How does a small protein grip a site where hydrophobic side chains lie among acidic loops and exposed backbone? It has to cover the oily surface, replace the hydrogen bonds that water supplied, and accommodate the nearby charges. That was the problem posed by our target, a TolC family protein from Rhodocytophaga.

The target sequence was: MPPSLKSFINSCLFLCLFIVQACTSDVEETQVLEAAQAYARQNSDIAVNIQAESILEDYARVKVTPKNPGEADEALMYLKKVKGRWEGISLGTGFSPEDYEKLGIPEKIR

The starting design, a 74-residue helical minibinder, was: SLSPEAKKAIEELKKIVAKYPDEKAKKIVYEKFSKLSDEDLNAIYFSIPFAFDPSKAKIMEEAYKKVIEERKKQ

Modelled complex:
Amino acid sequence: MPPSLKSFINSCLFLCLFIVQACTSDVEETQVLEAAQAYARQNSDIAVNIQAESILEDYARVKVTPKNPGEADEALMYLKKVKGRWEGISLGTGFSPEDYEKLGIPEKIR
Amino acid sequence: SLSPEAKKAIEELKKIVAKYPDEKAKKIVYEKFSKLSDEDLNAIYFSIPFAFDPSKAKIMEEAYKKVIEERKKQ
């Protein structure tokens, strides 16, 4: 294999890795929002809008807002990535320090 | 679809968990839930995440599960 071809192949592989890394952050937020919608439907009949607020390592926090104003208060949902899949772990209002400790929520995402 | 009646029930549940220790609160919530139709119970229960912190919501969950399990046996 000629040296110029080896250098070209290595450069293309390196560029592909950068492109994949940029796309994975968008994909990860989409996966978080999809898991959040599934968790919300499993835990409530209220129609909601979900907005990602923070994704940090294997944890995420999203805001859950009723689509019909006045139907309920806004809630927070925490999600955890387990074996490569995002799963909702808690939906509620006014998380206490004890709630955070029991769920293992890192301080930076509280 | 949270009716005015369901909103009133949520406010009553807030007073119960604020007034009583968790085990007594759970018994009172269980008795209230036991009197409700499946439709009314589910409407109230599915609003719980939007009204309570997770620790208080667990009281409602435990009471709800007990009622549902008992109704499955009937």
């Amino acid at each position: 294999m000629p040296p110029s071809l080896k250098s070209f192949i290595n450069s293309c592989l390196f560029l592909c890795l950068f492109i994949v890394q940029a796309c994975t952050s968008d994909v990860e937020e989409t996966q978080v929002l999809e898991a959040a919608q599934a968790y919300a439907r499993q835990n409530s009949d209220i129609a909601v809008n979900i907005q990602a607020e923070s994704i940090l390592e294997d944890y995420a926090r999203v805001k859950v807002t009723p689509k019909n104003p006045g139907e309920a208060d806004e809630a927070l949902m925490y999600l955890k990535k387990v074996k490569g899949r995002w799963e909702g772990i808690s939906l509620g209002t006014g998380f206490s320090p004890e709630d955070y400790e029991k769920l293992g929520i890192p301080e930076k995402i509280r | 679809s949270l009716s005015p009646e369901a909103k009133k029930a949520i406010e009553e549940l807030k007073k119960i968990v604020a007034k009583y220790p968790d085990e007594k609160a759970k018994k009172i919530v269980y008795e209230k839930f036991s009197k409700l139709s499946d439709e009314d119970l589910n409407a109230i229960y599915f609003s719980i995440p939007f009204a309570f912190d997770p620790s208080k919501a667990k009281i409602m969950e435990e009471a709800y599960k007990k009622v549902i399990e008992e109704r499955k046996k009937q």

Every structure and binding change I describe was computed from a model, and none was measured. Each mutant was made from the best design so far, which I call the reference, and compared with it. Mutations were always in the binder.

## S1T and P49N

The binder's S1 grazed target E71, while P49, in helix 3, rested against target L91. Introducing S1T and P49N severely compromised predicted affinity, so the starting design remained the reference. The mutant could not be placed reliably on the target. A polar asparagine may have been a poor partner for leucine, although I could not separate the two mutations.

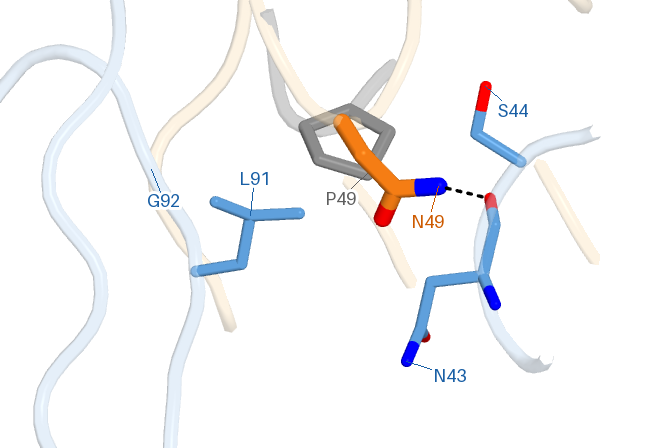
P49N is shown near target N43, S44, L91 and G92, with the old side chain gray, the new one orange and target residues blue. The close-ups each come from a single predicted structure, whose polar contacts are dashed; the text follows the consensus of the predictions, so the two can differ.

## F46Q and P54K

Binder F46 lay along target N43, S44 and D45, and P54, in helix 4, met target F95 and D99. With F46Q and P54K, the binder underperformed the reference in the model and was dropped. No dependable bound structure emerged. Lysine might have complemented the target's aspartate, but I suspect that losing both rings cost more in packing.

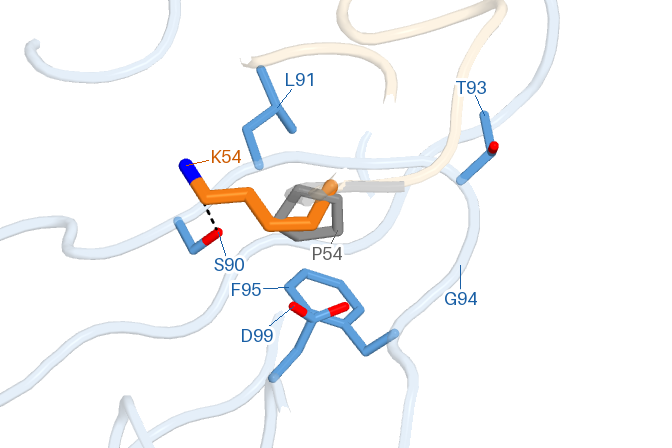
P54K is shown with target residues including L91, F95 and D99.

## P49A and F50L

Beside P49 and its contact with target L91, binder F50 nestled among target I46, V48, V64, P66, A72 and A75. Together, P49A and F50L hurt predicted binding badly, and neither was kept. The binding geometry was uncertain. Both replacements were hydrophobic but smaller, which suggested that size and shape mattered here too.

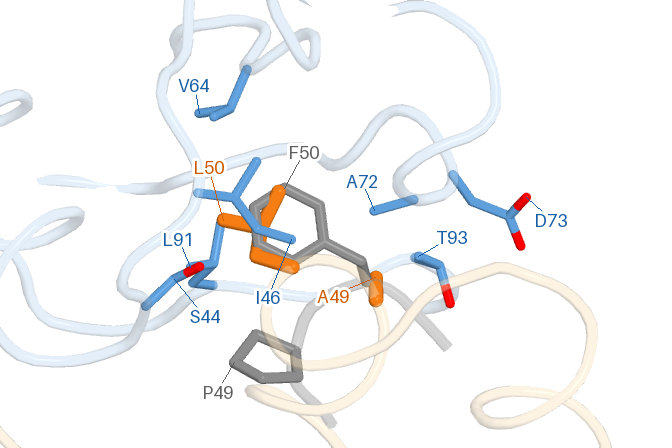
F50L and P49A are shown with target residues including I46, V64, A72 and L91.

## K7Q and F52Y

Binder K7 hydrogen-bonded to the backbone of target G70, and F52 used its own backbone to bond with target T93. My read on K7Q with F52Y was a probable loss in predicted affinity, so the reference stood. The model found no convincing pose. The shorter glutamine or the added hydroxyl could have been responsible.

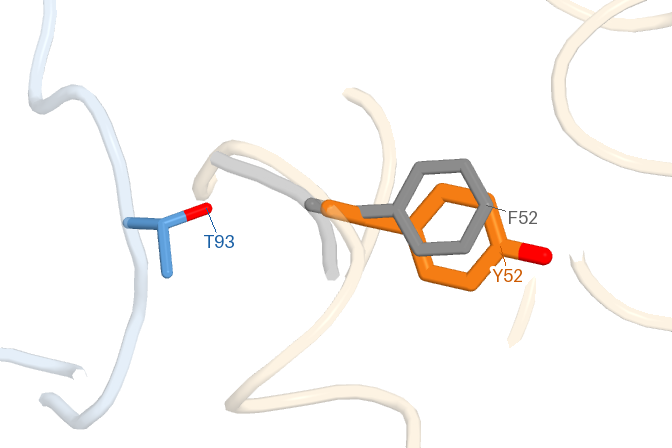
F52Y is shown beside target T93, with the mutant laid onto the reference's pose.

## D53Y and S55R

Binder D53 shared a backbone hydrogen bond with target T93 and sat near the like charge of target D99, to which binder S55 hydrogen-bonded. In the modelled complex, the mutant carrying D53Y and S55R bound far less favorably than the reference and was discarded. Its placement was unresolved. The charges looked more complementary, but these bulky side chains may not have fitted.

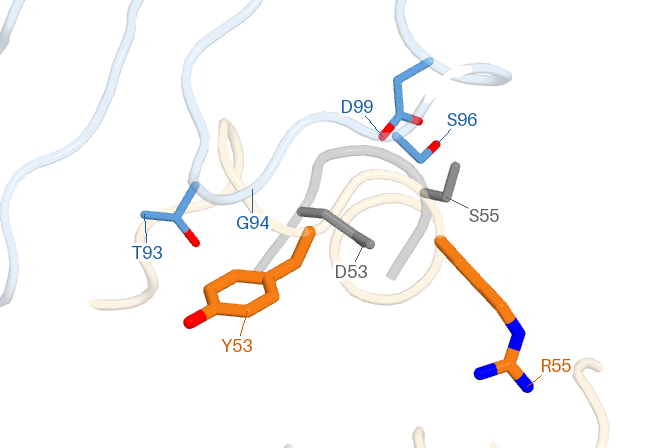
D53Y and S55R are overlaid on the reference's pose near target T93, G94, S96 and D99.

## K24E and D53S

Binder K24, in helix 2, had no steady target contact, while the loop residue D53 bonded to target T93 close to target D99. Introducing K24E and D53S greatly improved predicted affinity, and this mutant became the reference.

S53 kept the backbone bond. Binder P49 gained backbone hydrogen bonds to target T93, binder F52 lost part of its bonding there, and binder F50 added packing against target D73. Because E24 still had no steady partner, my inference was that a small, neutral serine relieved repulsion from target D99, though neither mutation was tested alone.

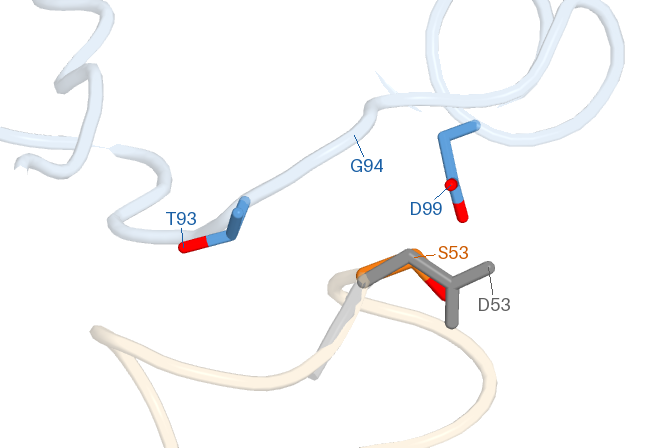
D53S is shown with target T93, G94 and D99.

## F46D and P54F

Binder F46 leaned on target S44 and D45, and P54 on target F95 and D99. Assessed with F46D and P54F, the binder was predicted to underperform the reference and was set aside.

F54 extended its packing to target S90 and L103 and made a backbone bond to target G94. D46 gained a hydrogen bond to the backbone of target D45, but brought like charges together. That repulsion may have outweighed the added contacts.

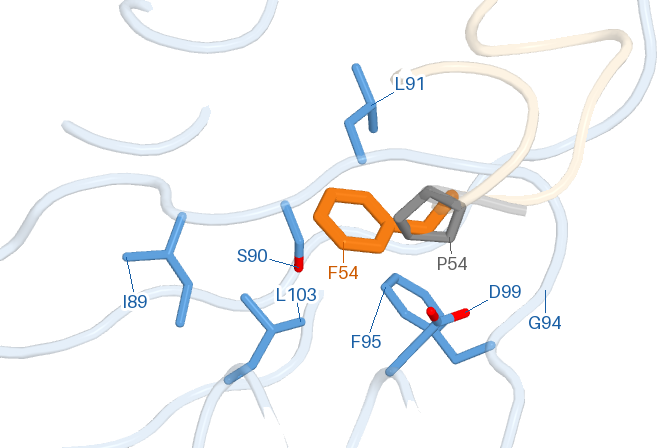
P54F is shown with target residues including S90, G94, F95, D99 and L103.

## A9V and I10L

Binder A9 and I10 sat in helix 1, without lasting contact with the target. A9V and I10L helped predicted binding, and both joined K24E and D53S in the new reference. Neither replacement engaged the target steadily, so contacts did not explain the gain. Better packing within the binder was one possibility.

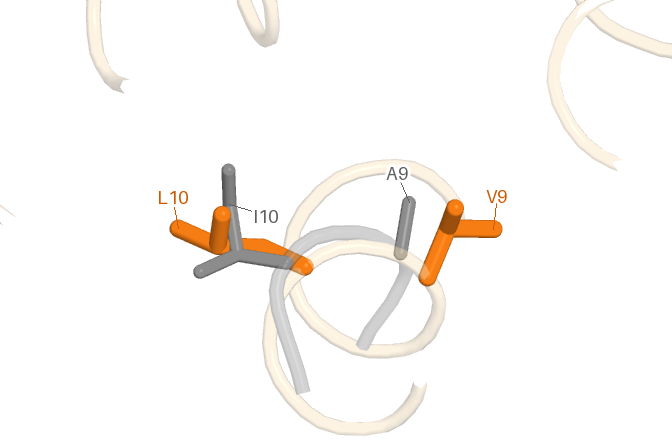
A9V and I10L are shown, with no target residue close enough to draw.

## F46M and F50M

Binder F46 covered target S44 and D45, while F50 occupied the hydrophobic patch around target I46 and V64. I read F46M with F50M as a large loss in predicted affinity, and the reference stayed.

M46 preserved its predecessor's contacts. M50 reached much of the patch but no longer packed against target P66 or D73. The latter instead formed a backbone bond with M50 and a salt bridge with binder K14. Flexible methionines probably substituted poorly for flat, rigid rings.

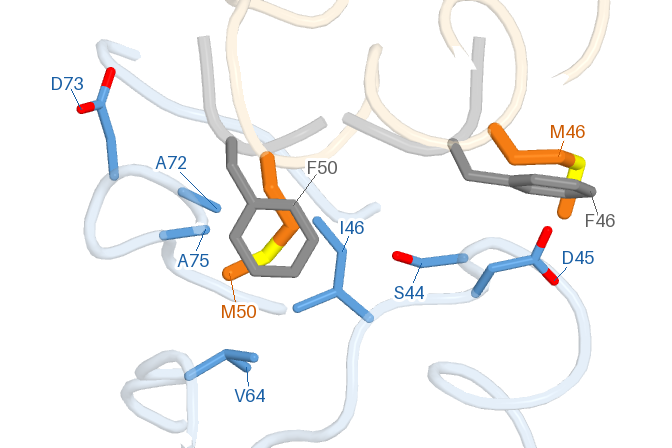
F50M and F46M are shown with target residues including S44, D45, I46, V64 and D73.

## A51G and M60F

Binder A51, in helix 3, only brushed target T93, and M60, in helix 4, had no stable target contact. In the computed complex, the A51G and M60F mutant bound far less favorably than the reference and was dropped.

Neither new residue gained contacts, while binder P49 lost its bonds to target T93 and binder F46 its packing against target D45. Glycine may have loosened the helix, or phenylalanine may have disturbed the fold.

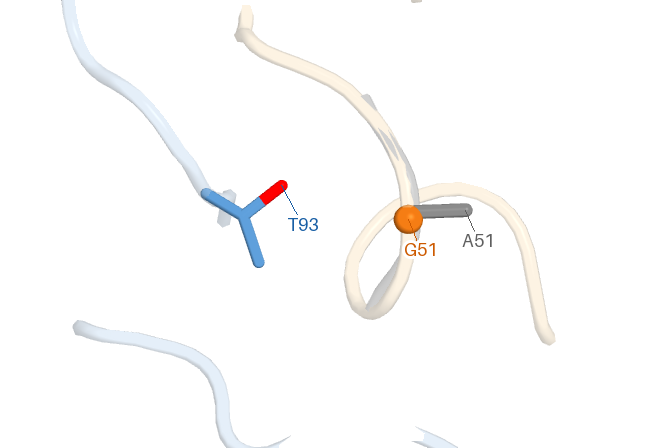
A51G is shown beside target T93.

## K14R and F52W

Binder K14 lightly touched target D73, and F52 paired backbone to backbone with target T93. Introduced together, K14R and F52W sharply compromised expected affinity, leaving the reference unchanged. There was no trustworthy pose to inspect. Both mutations conserved chemical class, but their extra bulk may have disrupted the fit.

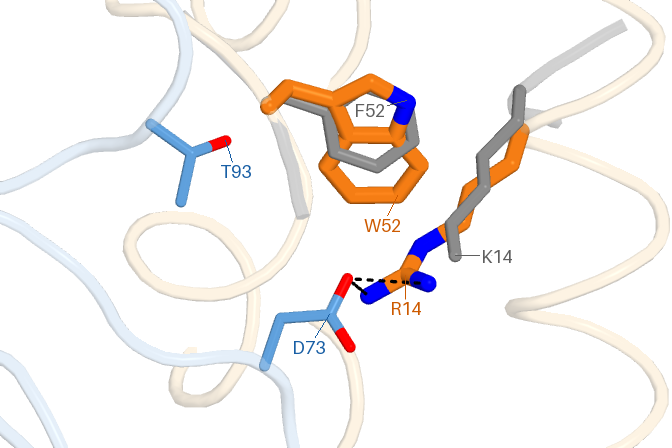
F52W and K14R are shown with target D73 and T93.

## S1R and F46L

Binder S1 skimmed target E71, while F46 pressed against target S44 and D45. With S1R and F46L, the modelled binder fell far short of the reference and was not retained.

R1 made only glancing contact with target D45 and E71. L46 kept the backbone bond to target S44 but stopped packing against it, suggesting that leucine covered this loop less well than phenylalanine.

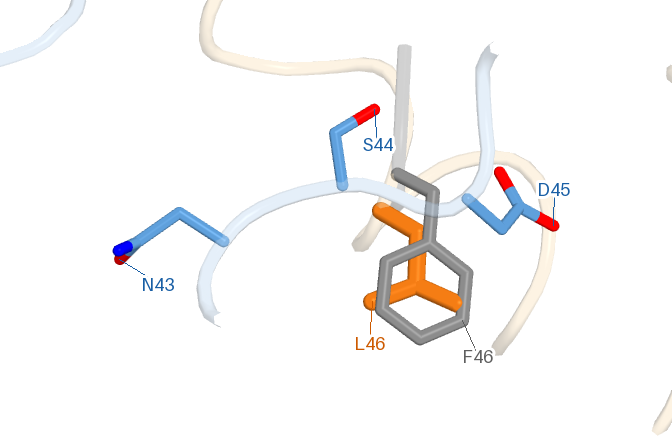
F46L is shown with target N43, S44 and D45.

## F46Y and P49S

Binder F46 lay against target S44 and D45, and P49 both touched target L91 and hydrogen-bonded to target T93. Evaluated together, F46Y and P49S hurt predicted binding, so the reference held.

Y46 retained the old contacts. S49 still touched target L91 and bonded to its backbone, but lost the bonds to target T93. Proline's rigidity may have helped position the binder's backbone, although a cost from tyrosine remained possible.

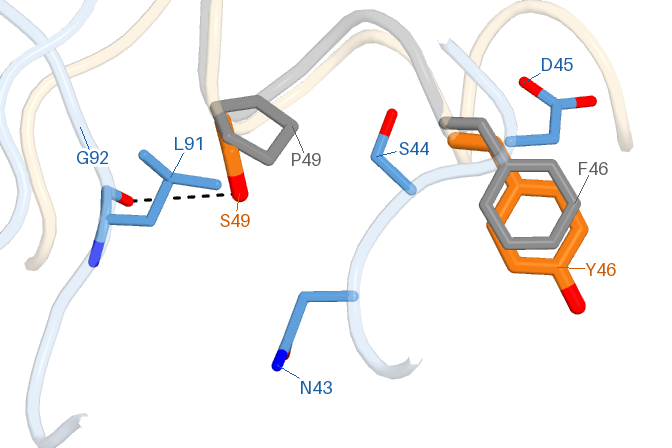
P49S and F46Y are shown with target residues including S44, D45, L91 and G92.

## F46L and P54L

Binder F46 met target S44 and D45, while P54 met target F95 and D99. My read on F46L with P54L was a steep fall in computed affinity, and both were discarded. The model settled on no reliable arrangement. Leucine preserved hydrophobicity, but presumably could not reproduce an aromatic face or proline's backbone constraint.

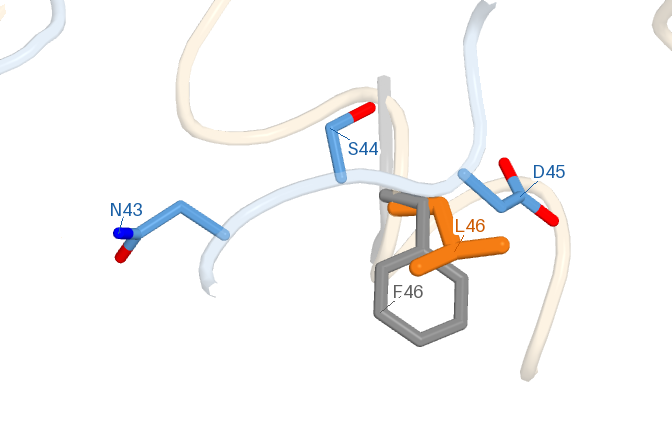
F46L is laid onto the reference's pose beside target N43, S44 and D45.

## A51Q and S55R

Binder A51 scarcely reached target T93, and S55 hydrogen-bonded to target D99 through both backbone and side chain. In the modelled complex, the A51Q and S55R mutant bound much less favorably, and the reference remained.

Its pose was uncertain. Arginine's attraction to aspartate may not have replaced serine's short-range bonding, though S55R again came with a second mutation.

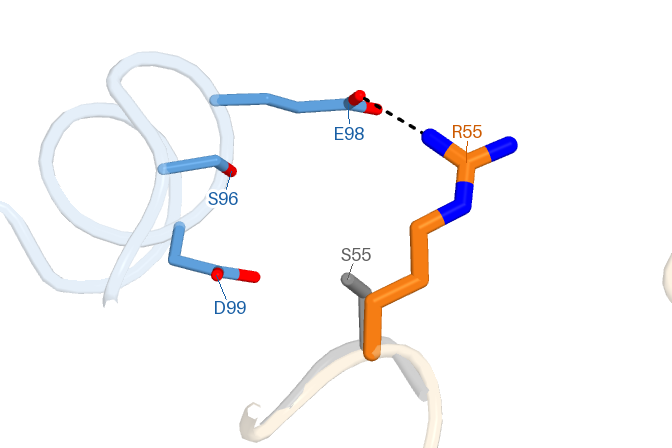
S55R is shown with target S96, E98 and D99.

## F50R and S53T

Binder F50 covered the target's hydrophobic patch, and S53 made a backbone bond with target T93. Introducing F50R and S53T heavily compromised predicted affinity, and neither went forward. No credible complex emerged. Burying a charge among nonpolar residues was the likelier problem, so this told us little about threonine.

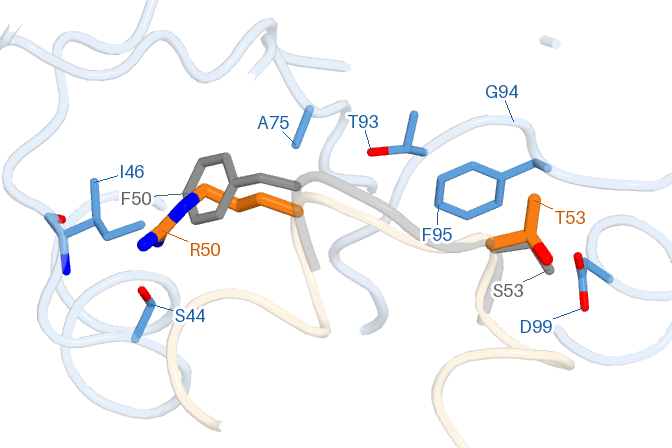
F50R and S53T are overlaid on the reference's pose near target residues including I46, A75, T93 and D99.

## P49R and S53E

Binder P49 rested on target L91, and both P49 and S53 bonded to the backbone of target T93. With P49R and S53E, the binder was predicted to underperform the reference by a wide margin and was dropped.

Without a reliable pose, I could only infer why. Arginine removed the proline ring, while glutamate probably returned negative charge to the neighborhood of target D99.

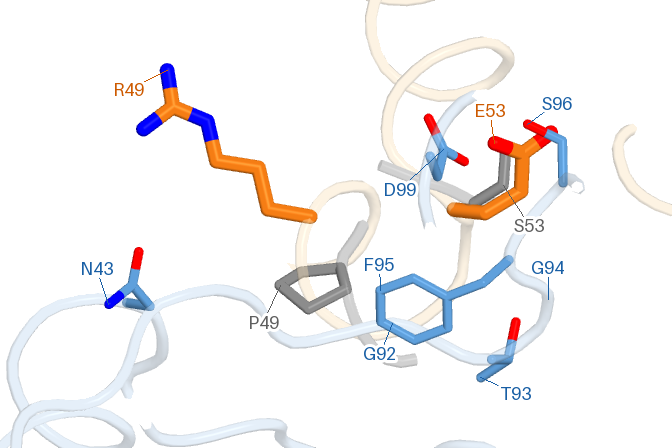
P49R and S53E are shown with target residues including N43, G92, T93 and D99.

## F46V and F50S

The binder's F46 ring faced target S44 and D45, and its F50 ring faced the patch around target I46 and V64. F46V with F50S hurt computed binding severely, and the reference was kept. The bound orientation was unclear. Shrinking both rings, one to a polar serine, likely removed much of the packing surface.

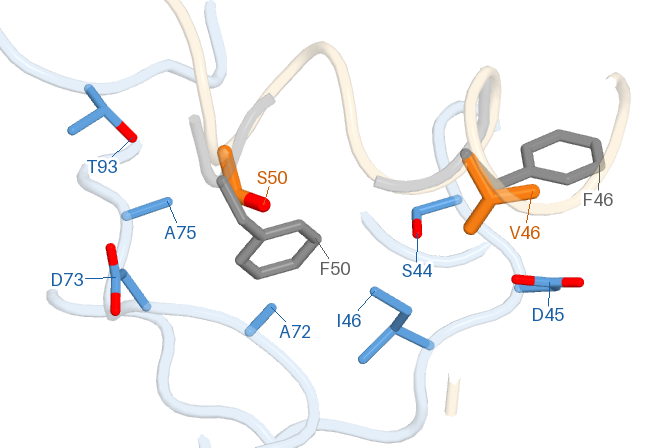
F50S and F46V are laid onto the reference's pose near target residues including S44, D45, I46 and A75.

## F46R and S53D

Binder F46 contacted target S44 and D45, and S53 bonded to target T93. I read F46R with S53D as a large loss in predicted affinity, so the reference stood.

The model gave no firm placement. Restoring aspartate plausibly revived the repulsion from target D99, but the simultaneous loss of the aromatic ring prevented a clean test.

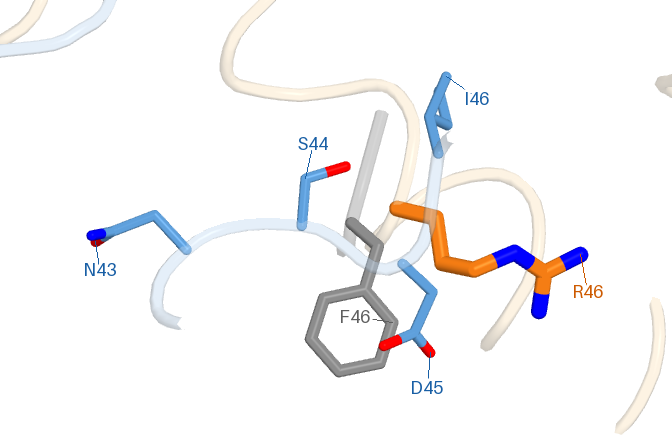
F46R is shown with target N43, S44, D45 and I46.

## What this target wants

The best design overall carried A9V, I10L, K24E and D53S. It was predicted to bind far better than the start, with a confidently modelled interface.

Its sequence was: SLSPEAKKVLEELKKIVAKYPDEEAKKIVYEKFSKLSDEDLNAIYFSIPFAFSPSKAKIMEEAYKKVIEERKKQ

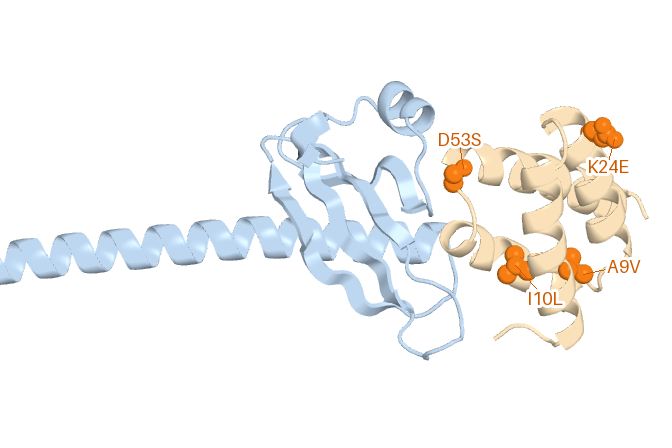
The final complex is shown with the target pale blue, the binder pale orange and side chains that differ from the start as orange spheres.

The interface was carried by binder helix 3, the following loop and the start of helix 4. The predictions favored phenylalanine at binder position 50, against the target's hydrophobic patch, and at 46, against target S44 and D45. They favored compact, rigid prolines at binder positions 49 and 54, beside target L91 and F95 respectively. Target T93 was held by the backbones of binder P49, F50, F52 and S53, so preserving that segment's shape appeared important. Near target D99, the preference was for small, neutral side chains, with binder S53 avoiding repulsion and binder S55 supplying hydrogen bonds. Away from the interface, binder V9 and L10 were favored as a pair.

Because mutations came in pairs, these preferences for single positions remain inferences. Taken together, the predictions favored keeping the rings, avoiding acidic side chains beside target D45 and D99, and avoiding extra bulk at binder positions 51 to 55, even where a long, positive side chain seemed to suit the target's charge.